The starting design is an antibody Fv modelled against a HicB-like antitoxin domain-containing protein from the PVC group of bacteria, with both variable domains resting on the target. Every structure and outcome described here comes from computation, and none from experiment.

Target sequence: MHNIRITAELTMDRQEGGYSVYCPEFDVYSQGETTEDAIQNIKEAVTGYIKAIGIEKALKEFNPPIRETLELSIK

Starting design: VH: QVQLQQSGAELVRPGASVTLSCKASGYNFTNYYMHWVKQTPVHGLEWIGTIFPKNGRIAYNQKFKGKAILTAGKSSSTAYMELRSLTSEDSAVYYCTGILGHISYWGQGTLVTVSA VL: DVVMTQTPLSLPVSLGDQASISCRSSQSLLLSTGYNRLHWYLQKPGQSPNLLIYKGSLRASGVPDRFSGSGSGTDFTLKISRVEAEDLGVYFCSQSEGWYLTFGGGTKLEIK

This is the structural model for those sequences.
């Protein structure tokens, strides 16, 4: 059993509806009607991806992003 | 193994409509985007649109809005594309493709010939 | 919209030659992970496209090491170190972003 922490980037999909979700560690995309649906869907999609390529290759490709929150002052 | 099996070649008249199918097996069809792509010698590969089968949401290339209608049967694991108001410009090979991160699966293609 | 431009459109070679194909994107394809959202496909005559290179530089399963991808951001190159007869066909660069796909115009690799 392998426990892998992944990132879910959720964005309201204003053009196509619902929520788009992206996992940057594996470059996997998914979609959901709600944020809860999108979160579950990306977990399932990334799990399926890892199973398809194999855990050894997945761990070699695992490259978590660096995250920073920036504050801007716009006049 | 993952397979995308497309429906057979179509010979149709101008003004008609045709529905192409793409049956998926070997993976969970509803978890992933399904794309449709047109191929001609003049334009190469052109993205038509994409469906997310779990909820039926669709994104179209603006060029193909009104021309193509995408649907999916979740229980049958089959994606469908209807091409409406056919003209000679619609004669092409059409592919369905599923992209799983760095893995891509392509159907074998369906030749559509629009002829008077 | 992302526009992908391939050059050359036709590439005649002799067997054993090195071949080089260029792909330029109108927007950066660089990901926060350091990889690029750019893929290379080969379509052999009578077949659907098959993945060769993903994320700009990684070989797909079963792809010989004579294929290599390089570049970053907006400019990418596919190289074939020693062309074999099985390498003939049309090469496409592509990117995908969930809903959206974009393809280059293709490069036909053919024996002169």
């Amino acid at each position: 059993m392998h426990n892998i922490r992944i990132t879910a980037e959720l964005t309201m999909d204003r053009q196509e509806g619902g929520y788009s979700v992206y996992c940057p560690e594996f470059d996997v995309y998914s979609q959901g009607e709600t944020t809860e649906d999108a979160i579950q869907n990306i977990k399932e999609a990334v799990t399926g991806y890892i199973k398809a390529i194999g855990i050894e290759k997945a761990l070699k490709e695992f490259n978590p992003p660096i995250r920073e929150t920036l504050e801007l002052s716009i006049k | 193994q993952v397979q995308l099996q497309q429906s057979g070649a179509e010979l149709v008249r101008p003004g008609a409509s045709v529905t192409l199918s793409c049956k998926a097996s070997g993976y969970n069809f509803t978890n992933y985007y399904m794309h449709w792509v047109k191929q001609t010698p003049v334009h190469g590969l052109e993205w038509i649109g994409t469906i997310f089968p779990k909820n039926g949401r669709i994104a179209y290339n603006q060029k193909f809005k009104g021309k193509a209608i995408l649907t999916a049967g979740k229980s049958s694991s089959t994606a469908y594309m209807e091409l409406r108001s056919l003209t000679s410009e619609d004669s092409a090979v059409y592919y369905c493709t599923g992209i799983l991160g760095h893995i891509s699966y392509w159907g074998q293609g369906t030749l559509v010939t629009v002829s008077a | 919209d992302v526009v992908m431009t391939q050059t050359p459109l036709s590439l005649p070679v002799s067997l054993g030659d090195q071949a080089s194909i260029s792909c330029r994107s109108s927007q950066s394809l660089l990901l926060s992970t350091g990889y690029n959202r750019l893929h290379w496909y080969l379509q052999k005559p009578g077949q659907s496209p098959n993945l060769l290179i993903y994320k700009g530089s990684l070989r797909a399963s079963g792809v010989p090491d004579r294929f290599s991808g390089s570049g970053s951001g907006t400019d990418f190159t596919l190289k074939i170190s020693r062309v074999e007869a099985e390498d003939l066909g049309v090469y496409f660069c592509s990117q995908s972003e969930g809903w959206y796909l974009t393809f280059g115009g293709g490069t036909k690799l053919e024996i002169k």

Numbering is sequential along each chain and follows no antibody scheme. Heavy-chain Tyr32 meets target Ala45, while heavy-chain Tyr33 and Phe52 cover the target strand from Tyr29 to Gln31. Heavy-chain Lys54 and Arg57 form salt bridges with target Glu44 and Glu33, and heavy-chain His102 hydrogen-bonds to target Tyr49 and Glu61. Light-chain Arg37 pairs with target Asp27, and light-chain Trp99 and Tyr100 lie by target Asp13, Gln15 and Glu16. This is the first working design.

Trial 1 examines heavy-chain p.Phe52Tyr with p.Leu100His, and the result is a large predicted loss of binding. In the working design, heavy-chain Phe52 in CDR-H2 rests against target Gln31, and heavy-chain Leu100 in CDR-H3 grazes target Tyr49. Both replacements add polarity, but the variant cannot be placed reliably on the target, so neither can be singled out.

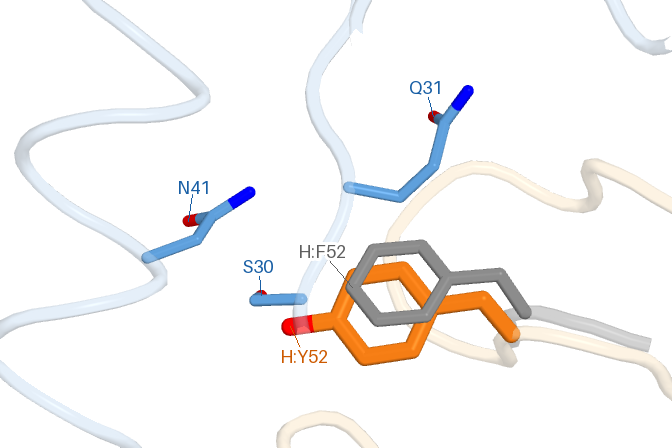
Heavy-chain p.Phe52Tyr is overlaid on the earlier pose, with the old side chain gray, the new one orange, and target Ser30, Gln31 and Asn41 blue. These views use one predicted model apiece and draw its polar contacts as dashes; the discussion ignores those that don't recur across predictions.

In trial 2, predicted binding with heavy-chain p.Tyr32Arg and p.His102Tyr worsens sharply. The original CDR-H1 tyrosine lies on target Ala45 and bonds to its backbone, while the CDR-H3 histidine fits among target Tyr49, Ile53 and Glu61. No dependable pose emerges afterwards. A flexible cation in place of one ring, or a larger ring in place of the other, may fit this helical surface poorly.

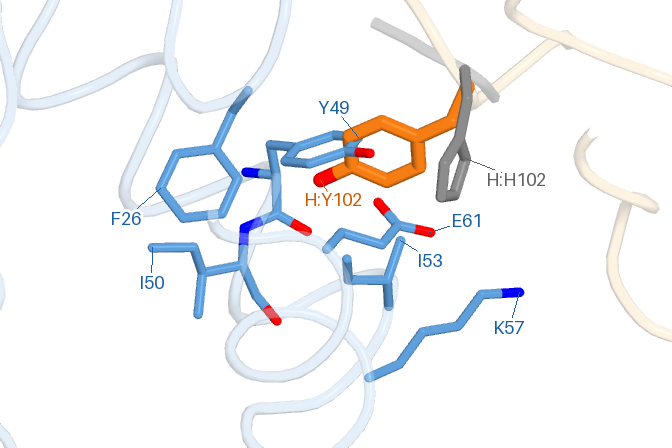
Heavy-chain p.His102Tyr is overlaid on the earlier pose beside target Tyr49, Ile53 and Glu61.

When heavy-chain p.Gly101Trp is applied in trial 3, binding is expected to weaken. The CDR-H3 glycine only brushes target Asp27 and Tyr49, whereas the tryptophan settles against that tyrosine. The added contact does not explain the loss; the loop may need glycine's small size or backbone freedom.

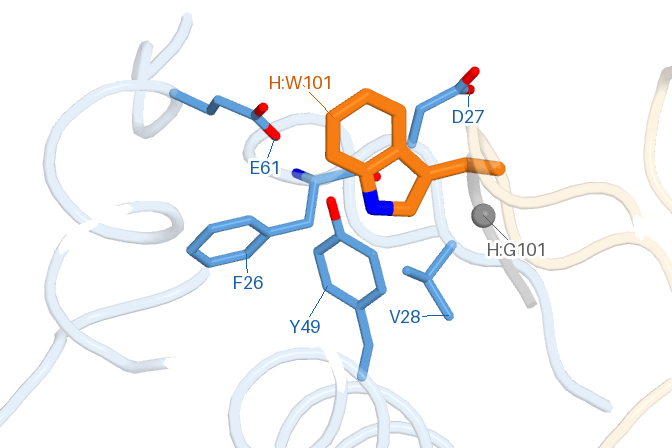
Heavy-chain p.Gly101Trp is shown with target Asp27, Val28 and Tyr49.

According to the modelling in trial 4, heavy-chain p.Phe52Met appears to compromise binding severely. The ring that lies against target Gln31 is gone, and the variant's placement is uncertain. Methionine is also hydrophobic, so this single replacement suggests that the site needs a flat, rigid shape as well.

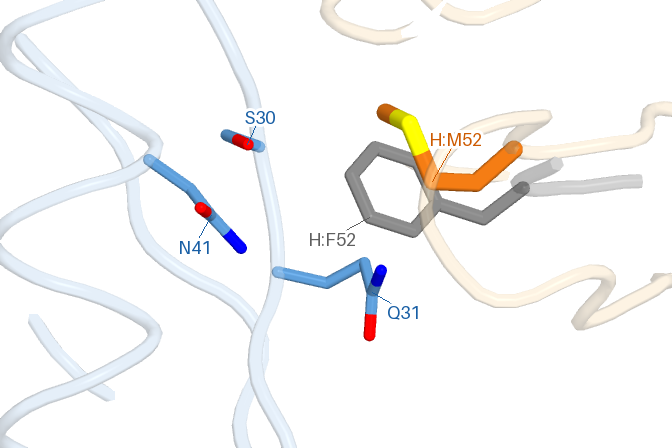
Heavy-chain p.Phe52Met is shown with target Ser30, Gln31 and Asn41.

Trial 5 tests heavy-chain p.Phe52Asn with p.Leu100Val, and predicted binding falls far below that of the working design. Both side chains shrink, one facing target Gln31 and the other near target Tyr49, and there is no trustworthy pose from which to read new contacts. Given trial 4, losing the phenylalanine could be enough, though the valine's share is unknown.

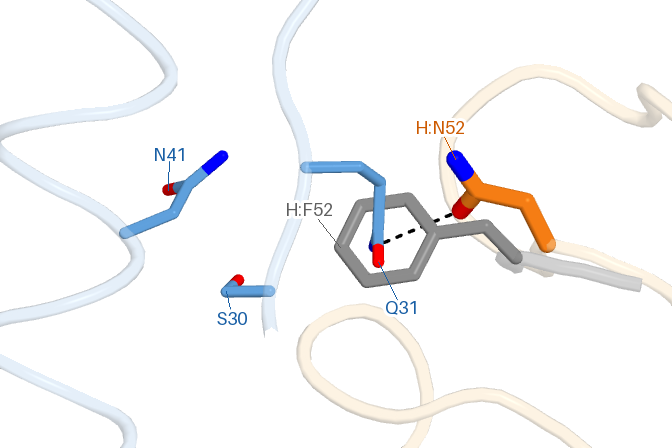
Heavy-chain p.Phe52Asn appears beside target Ser30, Gln31 and Asn41.

In trial 6, predicted binding with heavy-chain p.Asn31Asp and light-chain p.Glu97Ile improves. The CDR-H1 asparagine skims target Ser30, Glu44 and Ala45, and the aspartate puts a negative charge near that glutamate, ordinarily a liability. In CDR-L3, the isoleucine grazes target Tyr29 just as its predecessor does. Heavy-chain Gly101 gains a backbone hydrogen bond with target Asp27, while CDR-H2 loses some packing. These contacts do not clearly explain the gain. Both replacements enter the working design.

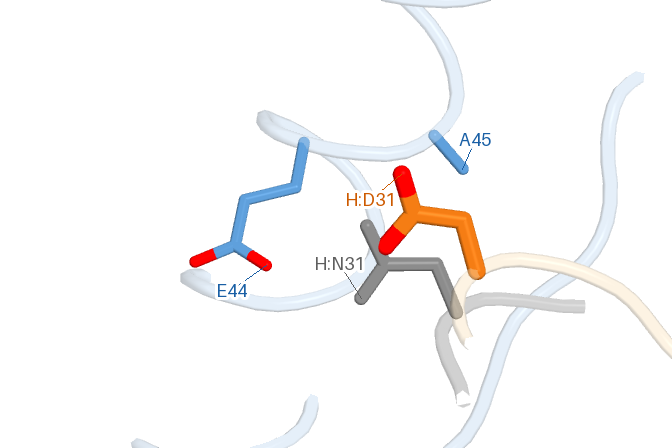
Heavy-chain p.Asn31Asp is shown with target Glu44 and Ala45.

When trial 7 applies heavy-chain p.Arg57Gln and light-chain p.Lys55Ser, binding is expected to weaken greatly. The CDR-H2 arginine hydrogen-bonds to target Gln31 and the backbone of target Glu16 and Gly17; glutamine keeps only the first bond. The CDR-L2 lysine lies against target Asp27, a contact that serine loses. Each replacement removes reach and positive charge beside acidic residues, so either could contribute.

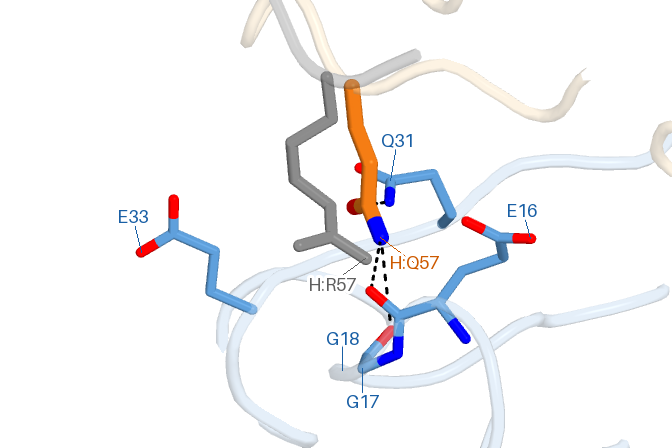
Heavy-chain p.Arg57Gln is shown with target Glu16, Gly17, Gln31 and Glu33.

By the prediction for trial 8, light-chain p.Tyr100Thr appears to damage binding badly. In the working design, this CDR-L3 tyrosine hydrogen-bonds to target Asp13 and rests against both it and target Gln15. Threonine makes no lasting contact. It retains a hydroxyl, but is probably too short to span the gap.

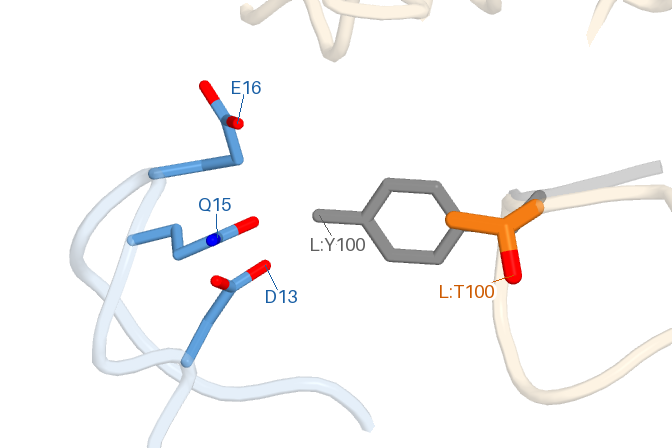
Light-chain p.Tyr100Thr appears beside target Asp13, Gln15 and Glu16.

Trial 9 examines light-chain p.Ile97Lys with p.Trp99Leu, and the computed result is a large loss of binding. The tryptophan hydrogen-bonds to target Asp13 and covers target Glu16 and Gln31. Leucine, with no side-chain donor, leans on target Tyr29 instead, while the lysine loses the isoleucine's faint contact there. Heavy-chain Tyr33 also loses its bond to target Ser30, suggesting a disturbance that spreads beyond CDR-L3.

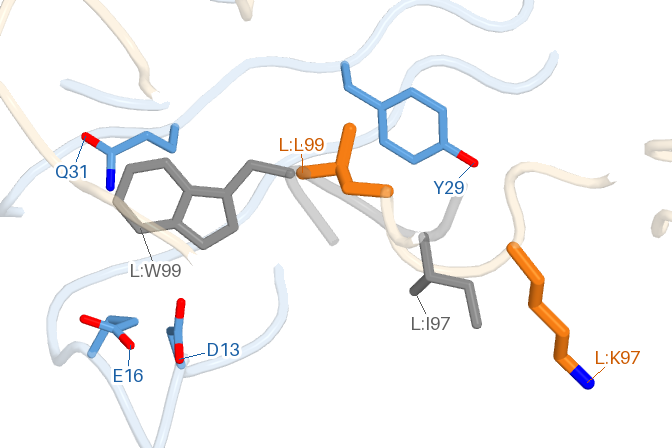
Light-chain p.Trp99Leu and p.Ile97Lys are shown with target Asp13, Glu16, Tyr29 and Gln31.

In trial 10, modelled binding with light-chain p.Tyr35Phe and p.Tyr100Gly worsens steeply. The first tyrosine, in CDR-L1, hardly reaches target Asn63, whereas the second engages target Asp13 and Gln15. The variant has no reliable placement. Removing the second side chain is a plausible cause in light of trial 8, although this pair does not isolate it.

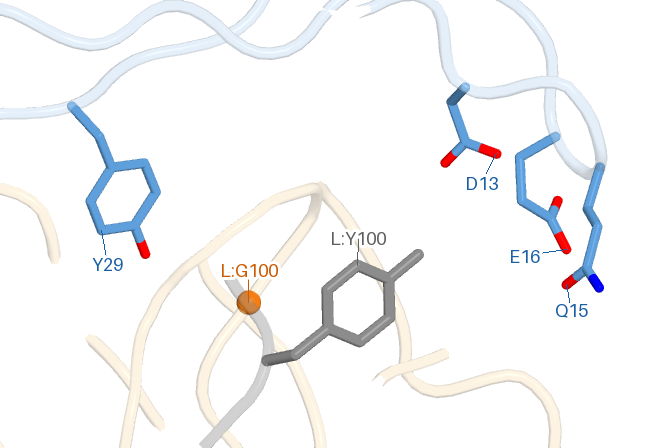
Light-chain p.Tyr100Gly is shown with target Asp13, Gln15, Glu16 and Tyr29.

With light-chain p.Gly98Glu applied in trial 11, the hold on the target is predicted to weaken greatly. The CDR-L3 glycine makes only glancing contact with target Ser20 and Tyr29; glutamate presses on both and hydrogen-bonds to the serine. Meanwhile, the backbone bond between heavy-chain Gly101 and target Asp27 disappears. Fitting a carboxylate into this space may cost more than the new contacts return.

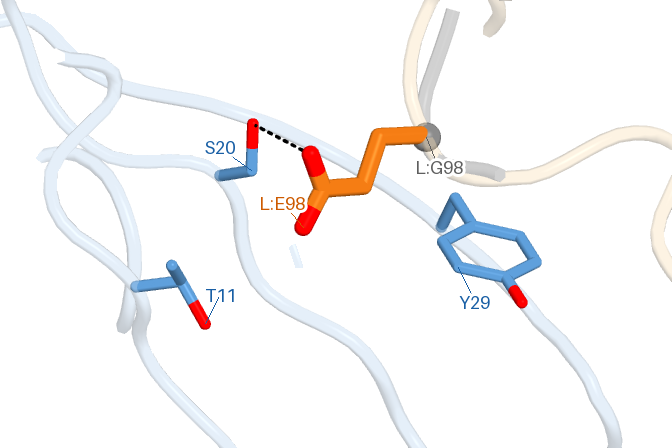
Light-chain p.Gly98Glu appears beside target Thr11, Ser20 and Tyr29.

As modelled in trial 12, heavy-chain p.Asp31Ser with light-chain p.Trp99Leu appears to compromise binding heavily. Serine exchanges the like-charge approach to target Glu44 for a hydrogen bond, which looks favorable locally. Leucine, however, gives up the tryptophan's contacts with target Asp13, Glu16 and Gln31 and merely brushes target Tyr29. Both variants carrying this leucine fare poorly, which implicates it without isolating it.

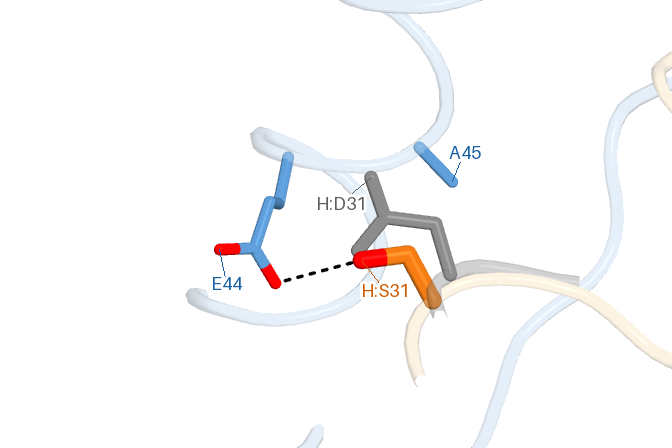
Heavy-chain p.Asp31Ser is shown with target Glu44 and Ala45.

Trial 13 tests heavy-chain p.Leu100Arg with light-chain p.Arg37Gln, and the result is a large predicted drop in binding. In the working design, the leucine nestles against target Val28 and Tyr49, and the CDR-L1 arginine lies along target Tyr29 and hydrogen-bonds to it. The variant yields no credible pose. Charge forced into a hydrophobic patch, loss of the arginine's contacts, or both could be responsible.

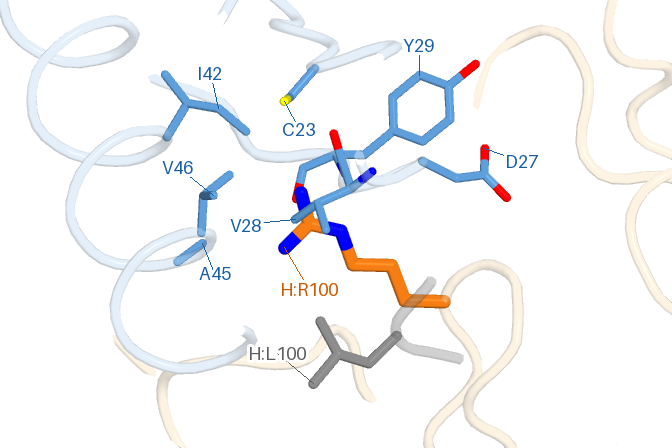
Heavy-chain p.Leu100Arg is overlaid on the earlier pose near target Asp27, Val28, Tyr29 and Ala45.

In trial 14, predicted binding with heavy-chain p.Tyr33Asn worsens. The CDR-H1 tyrosine spans target Tyr29, Ser30 and Gln31 and hydrogen-bonds to the serine's backbone. Asparagine keeps only a faint contact with target Gln31. It probably lacks both the surface to cover the strand and the length to reach its backbone.

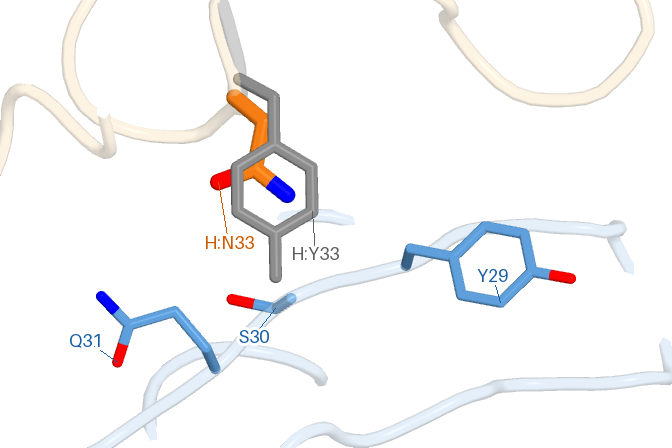
Heavy-chain p.Tyr33Asn is shown with target Tyr29, Ser30 and Gln31.

When trial 15 applies heavy-chain p.Ile99Val and light-chain p.Thr33Asn, binding is expected to strengthen. Neither isoleucine nor valine at the CDR-H3 position holds a contact with the target. In CDR-L1, threonine simply rests on target Asn63, whereas asparagine hydrogen-bonds to target Tyr22 and the backbone of target Pro24, lies against that proline, and bonds through its own backbone to target Asn63. An amide's ability to both donate and accept may explain the gain, though the valine could act indirectly. Both replacements are carried forward.

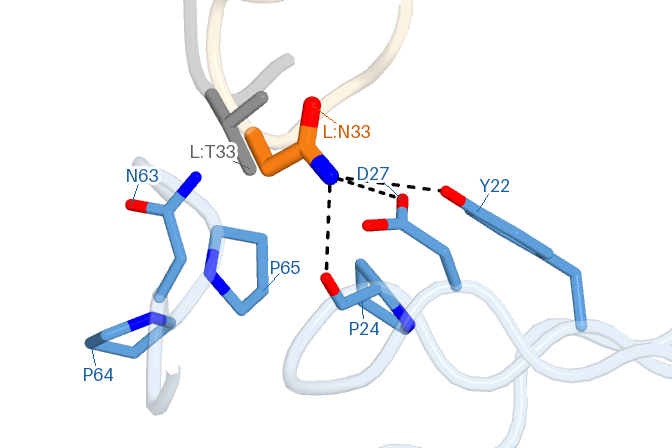
Light-chain p.Thr33Asn appears beside target Tyr22, Pro24 and Asn63.

According to the prediction in trial 16, heavy-chain p.Tyr32Phe appears to boost binding. Tyrosine rests on target Ala45 and hydrogen-bonds to the backbone of target Ala45 and Tyr49. Phenylalanine gives up those bonds but lies more broadly across target Ala45, Gly48 and Tyr49. The helix backbone already has internal hydrogen-bond partners, so close packing over its small residues may be worth more than the hydroxyl. The replacement joins the working design.

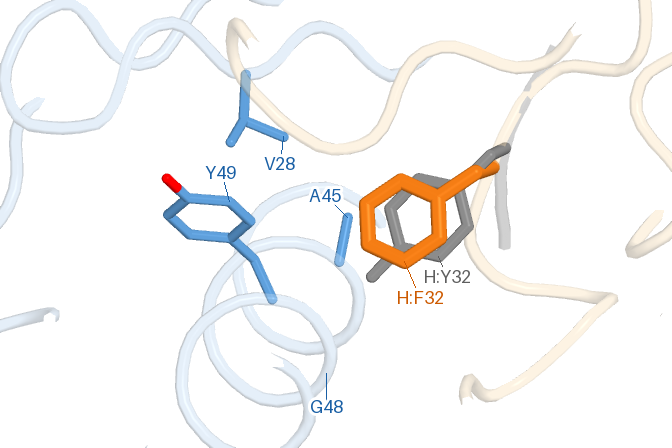
Heavy-chain p.Tyr32Phe is shown with target Ala45, Gly48 and Tyr49.

Trial 17 examines heavy-chain p.Leu100Phe with light-chain p.Leu31Trp, and the result is a predicted loss of binding relative to the working design. Phenylalanine firms up marginal contacts with target Tyr49 and Ala52. In CDR-L1, tryptophan keeps the leucine's contact with target Tyr22 and bonds to target Glu9, but leaves target Tyr29. The extra bulk may displace neighbours: heavy-chain Phe32 loses target Gly48, and light-chain Asn33 loses its bond to target Tyr22.

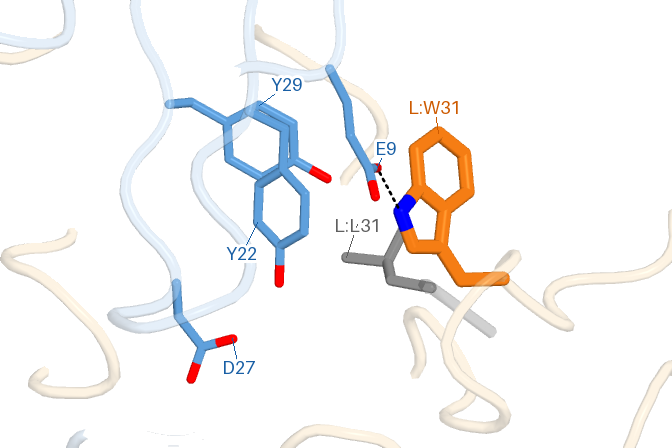
Light-chain p.Leu31Trp is shown with target Glu9, Tyr22 and Tyr29.

In trial 18, computed binding with heavy-chain p.Asp31Ser alone worsens. Aspartate sits against target Glu44 and Ala45 despite the like charge, while serine scarcely reaches them. Across the interface, light-chain Leu31 and Asn33 also lose contacts. The aspartate may help seat the whole Fv, and relieving an apparent repulsion brings no net benefit here.

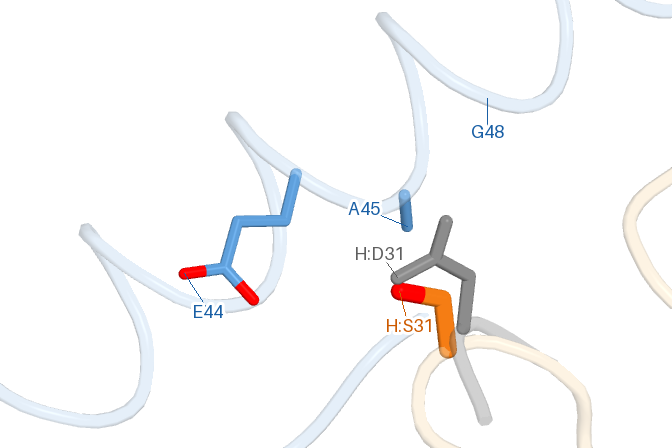
Heavy-chain p.Asp31Ser appears beside target Glu44, Ala45 and Gly48.

The best design overall is the one from trial 16. It carries heavy-chain p.Asn31Asp, p.Tyr32Phe and p.Ile99Val with light-chain p.Thr33Asn and p.Glu97Ile. Its predicted binding is far better than that of the starting design, and its interface is modelled with confidence.

Final design: VH: QVQLQQSGAELVRPGASVTLSCKASGYNFTDFYMHWVKQTPVHGLEWIGTIFPKNGRIAYNQKFKGKAILTAGKSSSTAYMELRSLTSEDSAVYYCTGVLGHISYWGQGTLVTVSA VL: DVVMTQTPLSLPVSLGDQASISCRSSQSLLLSNGYNRLHWYLQKPGQSPNLLIYKGSLRASGVPDRFSGSGSGTDFTLKISRVEAEDLGVYFCSQSIGWYLTFGGGTKLEIK

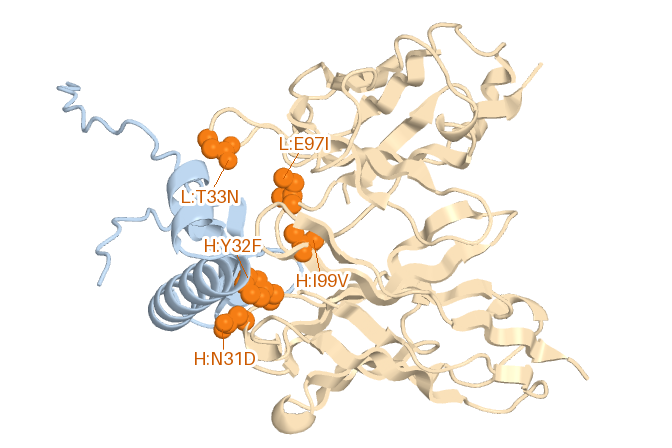
The whole final complex is shown with the target pale blue, the binder pale orange, and the side chains that differ from the start as orange spheres.

Against this target, the predictions favor aromatic side chains flanked by well-placed polar ones. The target strand from Tyr29 to Gln31 is best covered by heavy-chain Tyr33 and Phe52, and the target helix from Ala45 to Tyr49 by the plain ring of heavy-chain Phe32. Beside that ring, heavy-chain Asp31 is preferred to serine. The region around target Asp13 favors large rings that can donate hydrogen bonds, namely light-chain Tyr100 and probably Trp99. Evidence from paired replacements also supports an amide at light-chain position 33, facing target Tyr22 and Pro24, and long basic side chains near the target's acidic residues: heavy-chain Arg57 and light-chain Arg37 and Lys55.

The predictions argue against trading those aromatics for smaller or more flexible residues, and against putting bulk at heavy-chain Gly101 or an acid at light-chain Gly98. No variant that alters heavy-chain Leu100 helps, though none alters it alone. Extra local contacts can accompany weaker predicted binding, so a replacement is best judged by how the whole interface sits afterwards.